# Mutating an antibody Fv against a MerR family regulator

The target is a MerR family transcriptional regulator from Paenibacillaceae.

Target sequence: MEKKVMNIGSVSELTGLSERQIRYYEERKLIFPERTRGKTRKYSFEDVEKIKEIHQKLTDGFTTFEIKQWQAKKWSKSI

Starting Fv, with VH and VL each numbered sequentially: VH: QVQLVQSGAEVKKPGASVKVSCKASGYDFAIHPLHWVRQAPGQGLEWMGYILPIIDLIKYNEKFKGKATMTSDTSASTAYMELSSLRSDDTAVYYCARLPDQFVLDGYWGQGTTVTVSS VL: DIVMTQSPSTLSASVGDRVTITCKASQSVFTLLAWYQQKPGKAPKLLISDASTLQSGVPSRFSGSGSGTEFTLTISSLQPDDFATYFCQQDATYLRTFGQGTKLEIK

Folding the sequences together gives this model.
């Protein structure tokens, strides 16, 4: 896995999504950022790819349940 | 206390339009899908679509594309559904609802808005 | 579309009876199934979500079970307040679908 070094503001710029939207995807357990001791969220470029894919799947009409099942198959093979 | 309060009953003539409102309180309106469900007289429940404000997502049941237009005003915690080109078979009770899903196991319904289309 | 089929369509029963209503899905909905009660002139009321999770304020005589394609709603001892129409609803796909309803009538 890539090192998680980006803050949420950088992810927002790279994805074109708001920080609130990105936090919503974490709340739905679709992404899992790491936290610093100061509780700051940190992301990798792999996380940026996941967020873009999640957003596209939602706009294509998949439920959060369907997206989670798809993620379990795709990303578990990459680990 | 989660509440969904809908606008009052409407009587319309064929060809008119109607806009039904649903004001939400007691929860974060932006992060929960708000669904619209119709019930024709003596009939079952039919899902029309939802709006999810946090990502500006609107999904329609294909049956109602072109008939229904869903919008929201997040600052007012209010959802809207406009029905266009009304026909007599659009006569129904229209509900807004917060439906359960994988992560959110509770659910709440508005009181319903009766729309009657008659000449 | 996932078709939800309830049986029976109408059920006559007496106060104190044990009542079971069945909901069948045309394909697996996993446990993503809700049960609603609706009385005339009123909105549906959520009783059970995720197949078996009883909602706050719903009497314990209501229970739900099942997974995959077959689900049941059981009322262990029917009370006068329980005469209503009951619907199942799946949320496994974005296109939510409801069962046609089961009307529970006093015998």
């Amino acid at each position: 896995m890539e090192k998680k070094v980006m803050n949420i503001g950088s992810v927002s710029e790279l994805t074109g999504l708001s920080e609130r939207q990105i936090r919503y995807y974490e709340e739905r357990k679709l992404i899992f950022p790491e936290r610093t001791r100061g509780k700051t969220r940190k992301y990798s470029f792999e996380d940026v790819e996941k967020i873009k894919e999640i957003h596209q799947k939602l706009t294509d009409g998949f439920t959060t349940f369907e997206i989670k099942q798809w993620q379990a198959k795709k990303w578990s093979k990459s680990i | 206390q989660v509440q969904l309060v809908q606008s009052g009953a409407e009587v319309k003539k064929p060809g008119a339009s109607v806009k039904v409102s649903c004001k939400a309180s007691g929860y974060d309106f932006a992060i929960h899908p708000l669904h619209w469900v119709r019930q024709a007289p003596g009939q079952g429940l039919e899902w029309m679509g939802y709006i999810l404000p946090i990502i500006d997502l609107i999904k329609y049941n294909e049956k109602f594309k072109g008939k229904a237009t869903m919008t929201s005003d997040t600052s007012a915690s209010t959802a809207y559904m406009e029905l266009s080109s009304l026909r007599s078979d659009d006569t129904a009770v229209y509900y807004c609802a917060r439906l359960p899903d994988q992560f959110v196991l509770d659910g709440y319904w508005g009181q319903g808005t009766t729309v009657t289309v008659s000449s | 579309d996932i078709v939800m089929t309830q049986s029976p369509s109408t059920l006559s029963a007496s106060v104190g009876d044990r009542v079971t209503i069945t909901c069948k899905a045309s394909q697996s909905v996993f446990t993503l199934l809700a049960w609603y009660q609706q009385k005339p002139g009123k909105a549906p009321k959520l009783l059970i979500s995720d197949a078996s999770t009883l909602q706050s304020g719903v009497p314990s005589r209501f229970s739900g079970s099942g997974s995959g394609t077959e689900f049941t709603l059981t009322i262990s001892s029917l009370q006068p307040d329980d005469f209503a129409t009951y619907f199942c609803q799946q949320d496994a796909t974005y296109l939510r679908t409801f069962g046609q309803g089961t009307k529970l009538e006093i015998k």

Nothing here is measured in an assay; all structures and effects on binding are a model's predictions.

## Round 1: VH L57V

The starting Fv is the first template, the best design so far on which mutations are made. VH L57V shortens a CDR-H2 leucine that rests against target T59. Under this mutation, predicted affinity does not move appreciably. Valine still reaches T59, so leucine's extra length appears unnecessary. The template stays as it is.

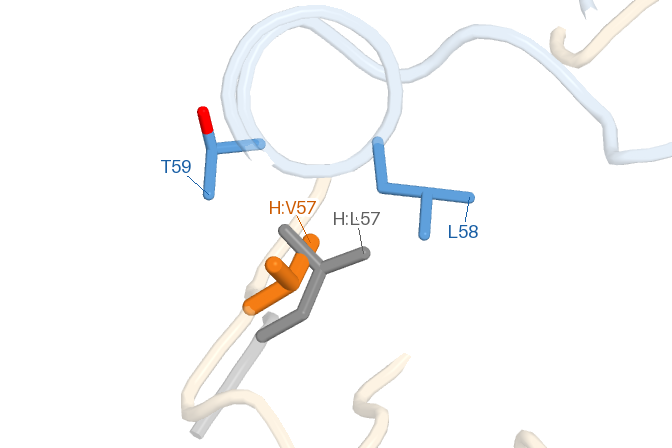
VH L57V beside target L58 and T59, with the old side chain gray, the new one orange and target residues blue. Dashes in these pictures mark polar contacts in a single prediction; the text follows the consensus of the predictions, so the two can differ.

## Round 2: VH L57I

VH L57I replaces the same leucine, next to target T59, with its isomer. It seems that isoleucine, placed in the template, is inconsequential for predicted binding. It touches target L58 as well as T59, showing that an added contact need not bring a gain. Leucine stays.

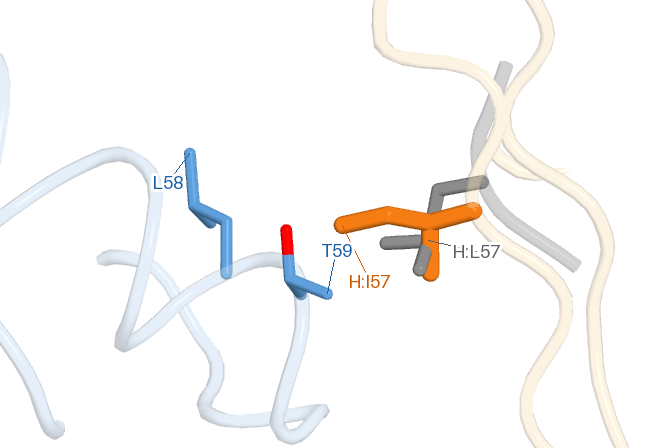
VH L57I beside target L58 and T59.

## Round 3: VH I54H

VH I54H alters a CDR-H2 residue that lies against the target's helical R20, Q21 and Y24, with a backbone hydrogen bond to Q21. Once histidine is in place, binding is expected to decrease relative to the template. The variant cannot be positioned reliably, so its contacts are unknown. A flat, polar ring may fit here less well than isoleucine, which is kept.

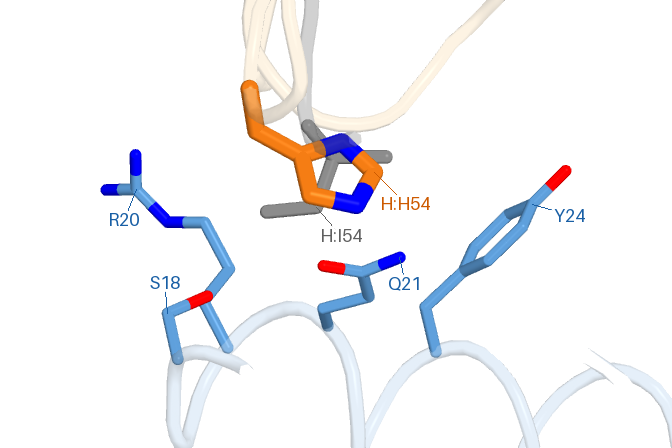
VH I54H with target S18, R20, Q21 and Y24.

## Round 4: VH D28M

VH D28M removes a CDR-H1 aspartate that forms a salt bridge with target R20. With methionine, computed binding comes out much weaker than for the template. No dependable structure emerges, but a neutral side chain cannot pair with arginine's charge, which probably explains the loss. Aspartate remains.

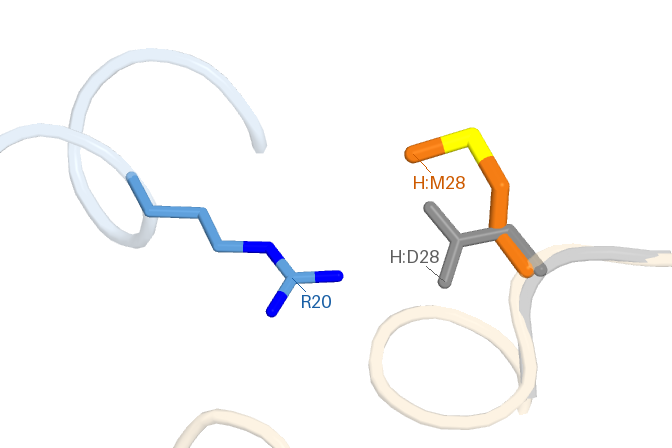
VH D28M near target R20, with the variant laid onto the template's pose.

## Round 5: VH F103Y

VH F103Y adds a hydroxyl to a CDR-H3 ring that leans on target R28 and K68. Relative to the template, this makes the Fv a roughly equivalent binder in the prediction. Tyrosine keeps those contacts, reaches target K29 and hydrogen-bonds to K68, while VH I55 picks up target H55. The new bond may only repay the cost of taking the hydroxyl out of water. The mutation is not carried forward.

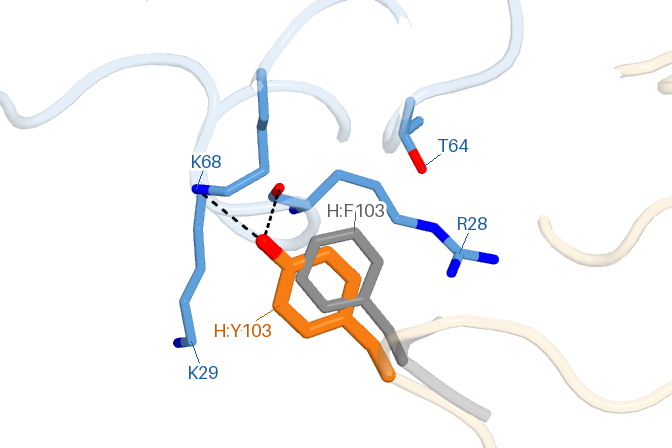
VH F103Y among target R28, K29, T64 and K68.

## Round 6: VL A92K

VL A92K puts a long, positive side chain in CDR-L3, where alanine only grazes target T63, F65 and E66. Under this mutation, predicted affinity moves sharply upward, and the variant becomes the template.

VL K92 lies against target F65 and makes a backbone hydrogen bond to T63. In CDR-H3, VH Q102 gains a hydrogen bond to the backbone of target F65, and VH F103 meets target T64. Lysine's hydrocarbon stem plausibly fills space that alanine leaves empty, helping both loops settle.

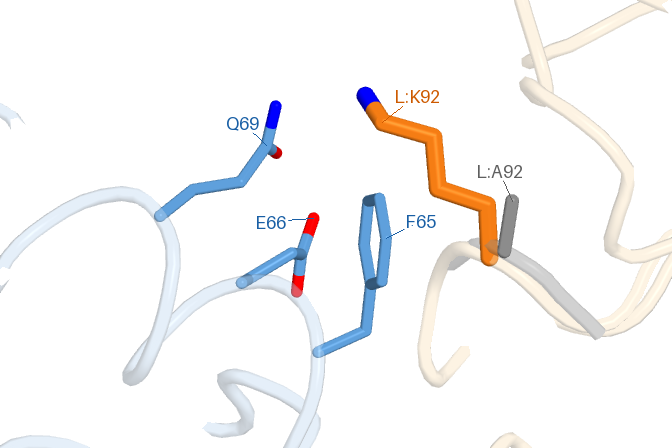
VL A92K with target F65, E66 and Q69.

## Round 7: VL K92N

VL K92N trades that lysine, in contact with target T63 and F65, for a short amide. It seems that asparagine is strongly unfavorable to modelled binding. The complex is too uncertain for its contacts to be read, but the result fits a need for reach, which alanine also lacks. Lysine stays.

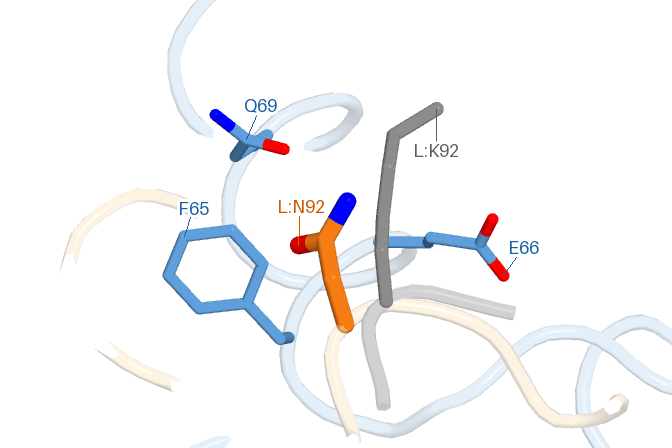
VL K92N with target F65, E66 and Q69.

## Round 8: VH I54L

VH I54L moves a branch in the side chain. In this template, the isoleucine touches target R20 and Y24, and its backbone hydrogen-bonds to Q21. Once leucine is substituted, binding is expected to decrease.

Leucine touches the same residues but loses the hydrogen bond. Neighboring CDR-H2 residues find new contacts, yet VH I55 leaves target Y25 and the CDR-H3 gains of round 6 disappear. Shape therefore seems to matter beyond hydrophobicity, and isoleucine is retained.

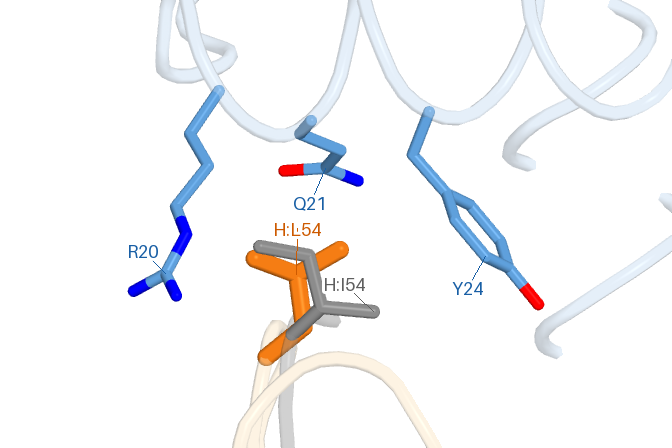
VH I54L against target R20, Q21 and Y24.

## Round 9: VH F103E

VH F103E puts an acid in place of the ring lying among target R28, K29, T64 and K68. With glutamate, predicted binding comes out stronger than for the template.

VH E103 stays against R28 and forms salt bridges with R28 and K68, although VH Q102 loses its bond to the backbone of target F65. A flexible, polar side chain likely suits this basic patch better than an aromatic ring. This variant is the new template.

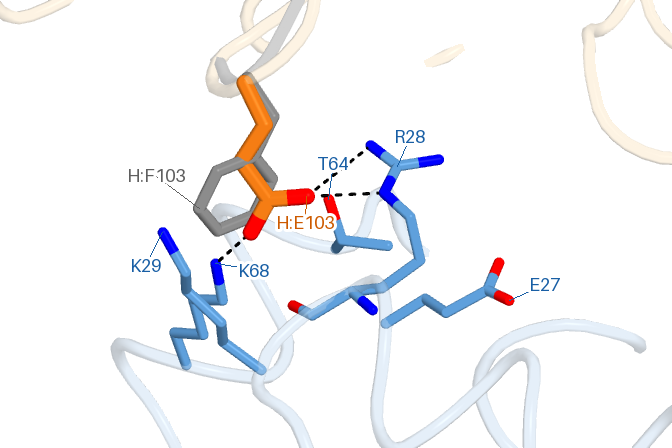
VH F103E among target E27, R28, K29, T64 and K68.

## Round 10: VH L52V

VH L52V shrinks a CDR-H2 leucine that only brushes target Y24. Relative to the template, it is predicted to make the Fv a poorer binder. Valine remains at the fringe of Y24, while VH I55 gains contact with that tyrosine and VH E103 hydrogen-bonds to target T64. These contacts do not explain the decline. Leucine is kept.

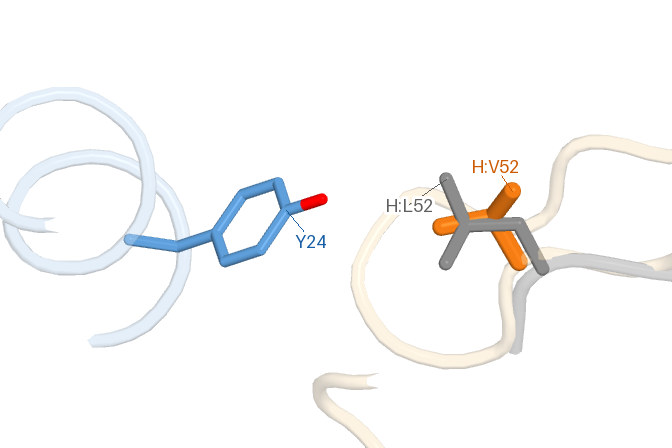
VH L52V near target Y24.

## Round 11: VH L57V

VH L57V returns on the current template, where the leucine still meets target T59. Under this mutation, computed affinity stays about level. Valine keeps the contact and VH K59 comes to touch target D60, again suggesting tolerance at VH position 57. The template is unchanged.

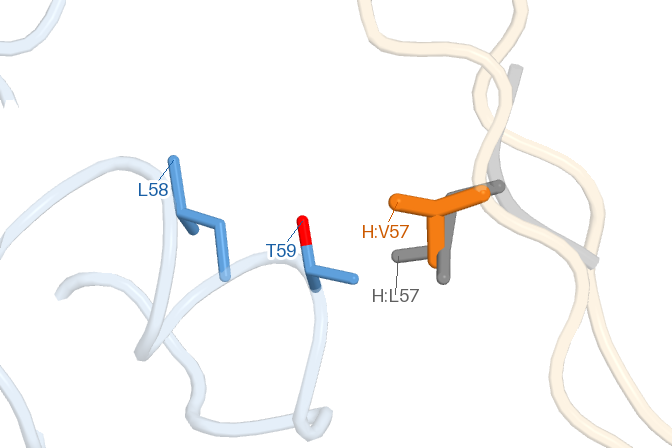
VH L57V beside target L58 and T59.

## Round 12: VH I31E and VL K92D

Two acids enter together. VH I31E replaces a CDR-H1 isoleucine resting on target Y24, and VL K92D replaces the lysine at target T63 and F65. It seems that the pair is highly unfavorable to predicted binding, and neither is kept.

The model yields no trustworthy arrangement. Glutamate may be a poor partner for the Y24 ring, and aspartate is both short and liable to repel target E66, but their effects cannot be separated.

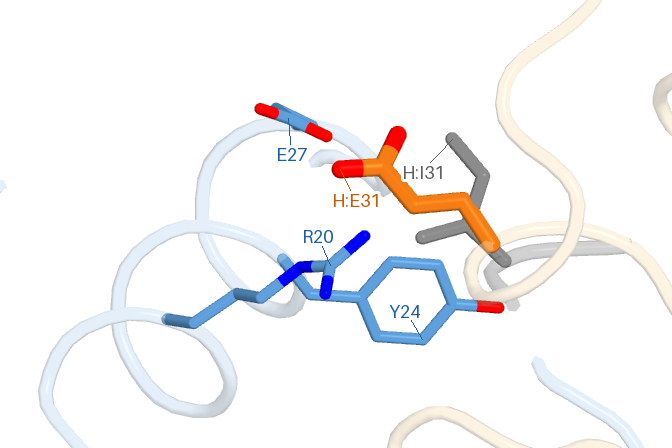
VH I31E with target R20, Y24 and E27.

## Round 13: VL Y94Q

VL Y94Q changes a CDR-L3 tyrosine that covers G61 in a target loop. Once glutamine takes its place, binding is expected to decrease relative to the template.

Glutamine still touches G61 and adds a hydrogen bond to its backbone, while VH E103 bonds to target T64. Glycine leaves the main chain exposed, and a broad ring lying over it may be worth more than these polar contacts. Tyrosine stays.

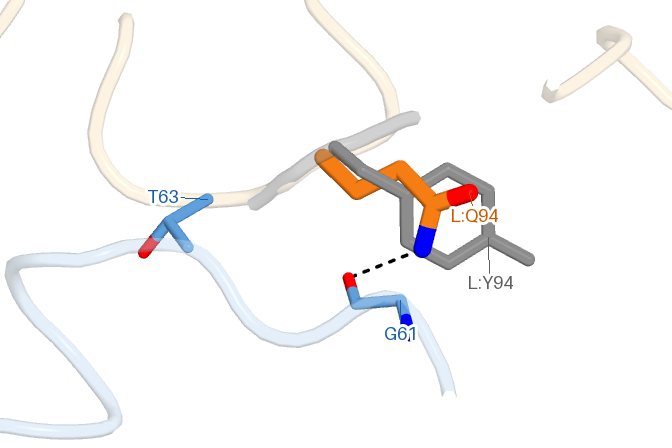
VL Y94Q beside target G61 and T63.

## Round 14: VH E103Q and VL F30Y

VH E103Q neutralizes the glutamate paired with target R28 and K68, while VL F30Y adds a hydroxyl to a CDR-L1 ring against target F65 and Q69. With both, modelled binding comes out stronger, and they enter the template together.

VH Q103 still lies along R28, exchanging salt bridges for hydrogen bonds to K68 and the backbone of target E27. Unlike a carboxylate, its amide can donate as well as accept. VL Y30 keeps its ring contacts and hydrogen-bonds to Q69. Either mutation, or both, could account for the gain.

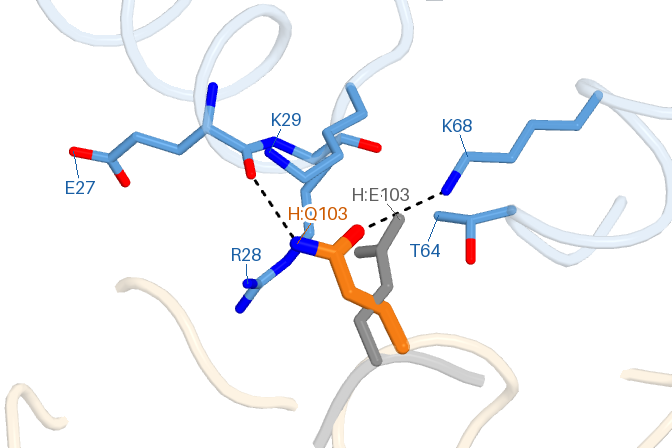
VH E103Q among target E27, R28, K29, T64 and K68.

## Round 15: VL K92N

VL K92N is repeated in a template where the lysine forms a salt bridge with target E66, besides contacting T63 and F65. Relative to this template, the mutation makes a poorer predicted binder. Asparagine preserves the backbone hydrogen bond to T63 but loses F65 and E66, suggesting that lysine's value lies in its length and charge. Lysine remains.

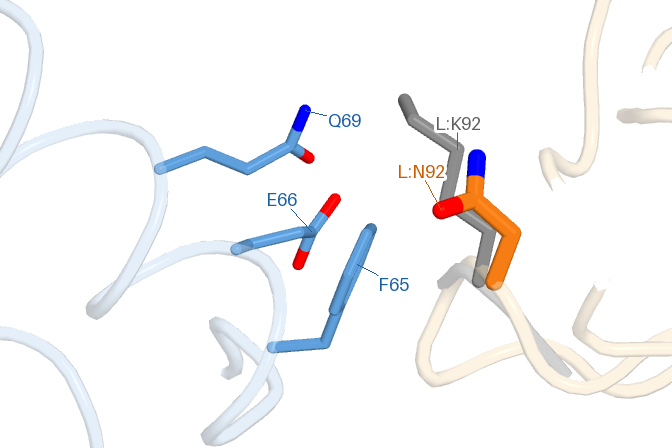
VL K92N with target F65, E66 and Q69.

## Round 16: VH L52F and VH Q103S

VH L52F enlarges the leucine at the edge of target Y24, and VH Q103S shortens the glutamine that reaches target E27, R28 and K68. Under these mutations, predicted affinity moves steeply downward, so neither is adopted.

Phenylalanine makes fuller contact with Y24, but serine scarcely reaches the target, and VH Q102 loses its hydrogen bond to K68. Lost reach in CDR-H3, crowding in CDR-H2 or both could be responsible.

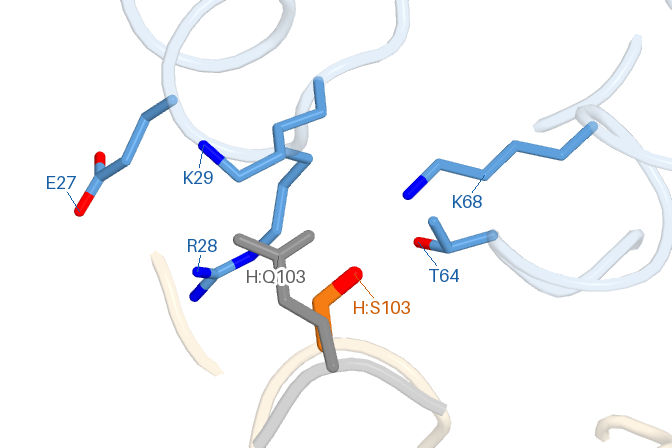
VH Q103S among target E27, R28, K29, T64 and K68.

## Round 17: VH L52I

VH L52I changes only the branching of the residue that skims target Y24. It seems that isoleucine, placed in the template, is very unfavorable to computed binding.

Contact with Y24 stays marginal, and VH Q103 loses its hydrogen bond to target K68, which hardly explains so large a drop. Isoleucine and valine both branch next to the backbone and may distort the loop. Leucine is retained.

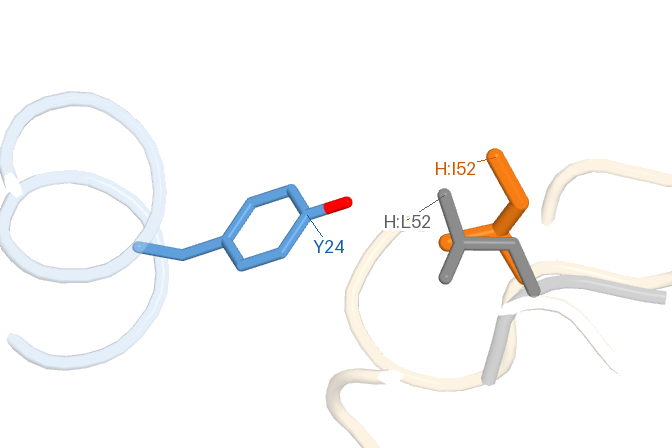
VH L52I near target Y24.

## The resulting design: VH F103Q, VL F30Y and VL A92K

The best design overall is the template from round 14: VH: QVQLVQSGAEVKKPGASVKVSCKASGYDFAIHPLHWVRQAPGQGLEWMGYILPIIDLIKYNEKFKGKATMTSDTSASTAYMELSSLRSDDTAVYYCARLPDQQVLDGYWGQGTTVTVSS VL: DIVMTQSPSTLSASVGDRVTITCKASQSVYTLLAWYQQKPGKAPKLLISDASTLQSGVPSRFSGSGSGTEFTLTISSLQPDDFATYFCQQDKTYLRTFGQGTKLEIK

It is predicted to bind far better than the starting Fv, and its interface is modelled with confidence.

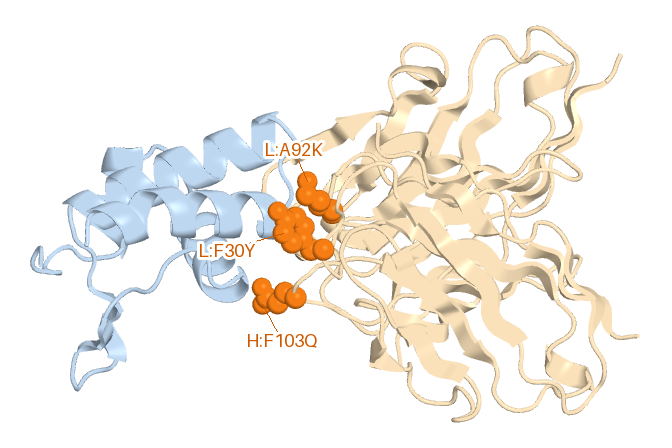
The whole final complex, with the target pale blue, the Fv pale orange and side chains that differ from the start as orange spheres.

## What this target wants from a binder

Around target F65, the predictions favor a long, positive side chain at VL 92 that can lie along the ring and reach E66. VL Y30, VL L32 and VH Q102 also surround F65, and an aromatic ring at VL 94 is preferred over target G61. At target R28 and K68, they favor a long, polar residue at VH 103: glutamate, or glutamine, which is assessed only alongside VL F30Y.

Along the target helix bearing R20 and Y24, they favor an acid at VH 28, isoleucine at VH 54 and leucine at VH 52, with VH I31 supplying further hydrophobic contact. VH 57 accepts leucine, valine or isoleucine about equally.

The predictions argue against short side chains at VL 92, removing the charge at VH 28, giving up the ring at VL 94 for an amide, and even conservative swaps at VH 52 or VH 54.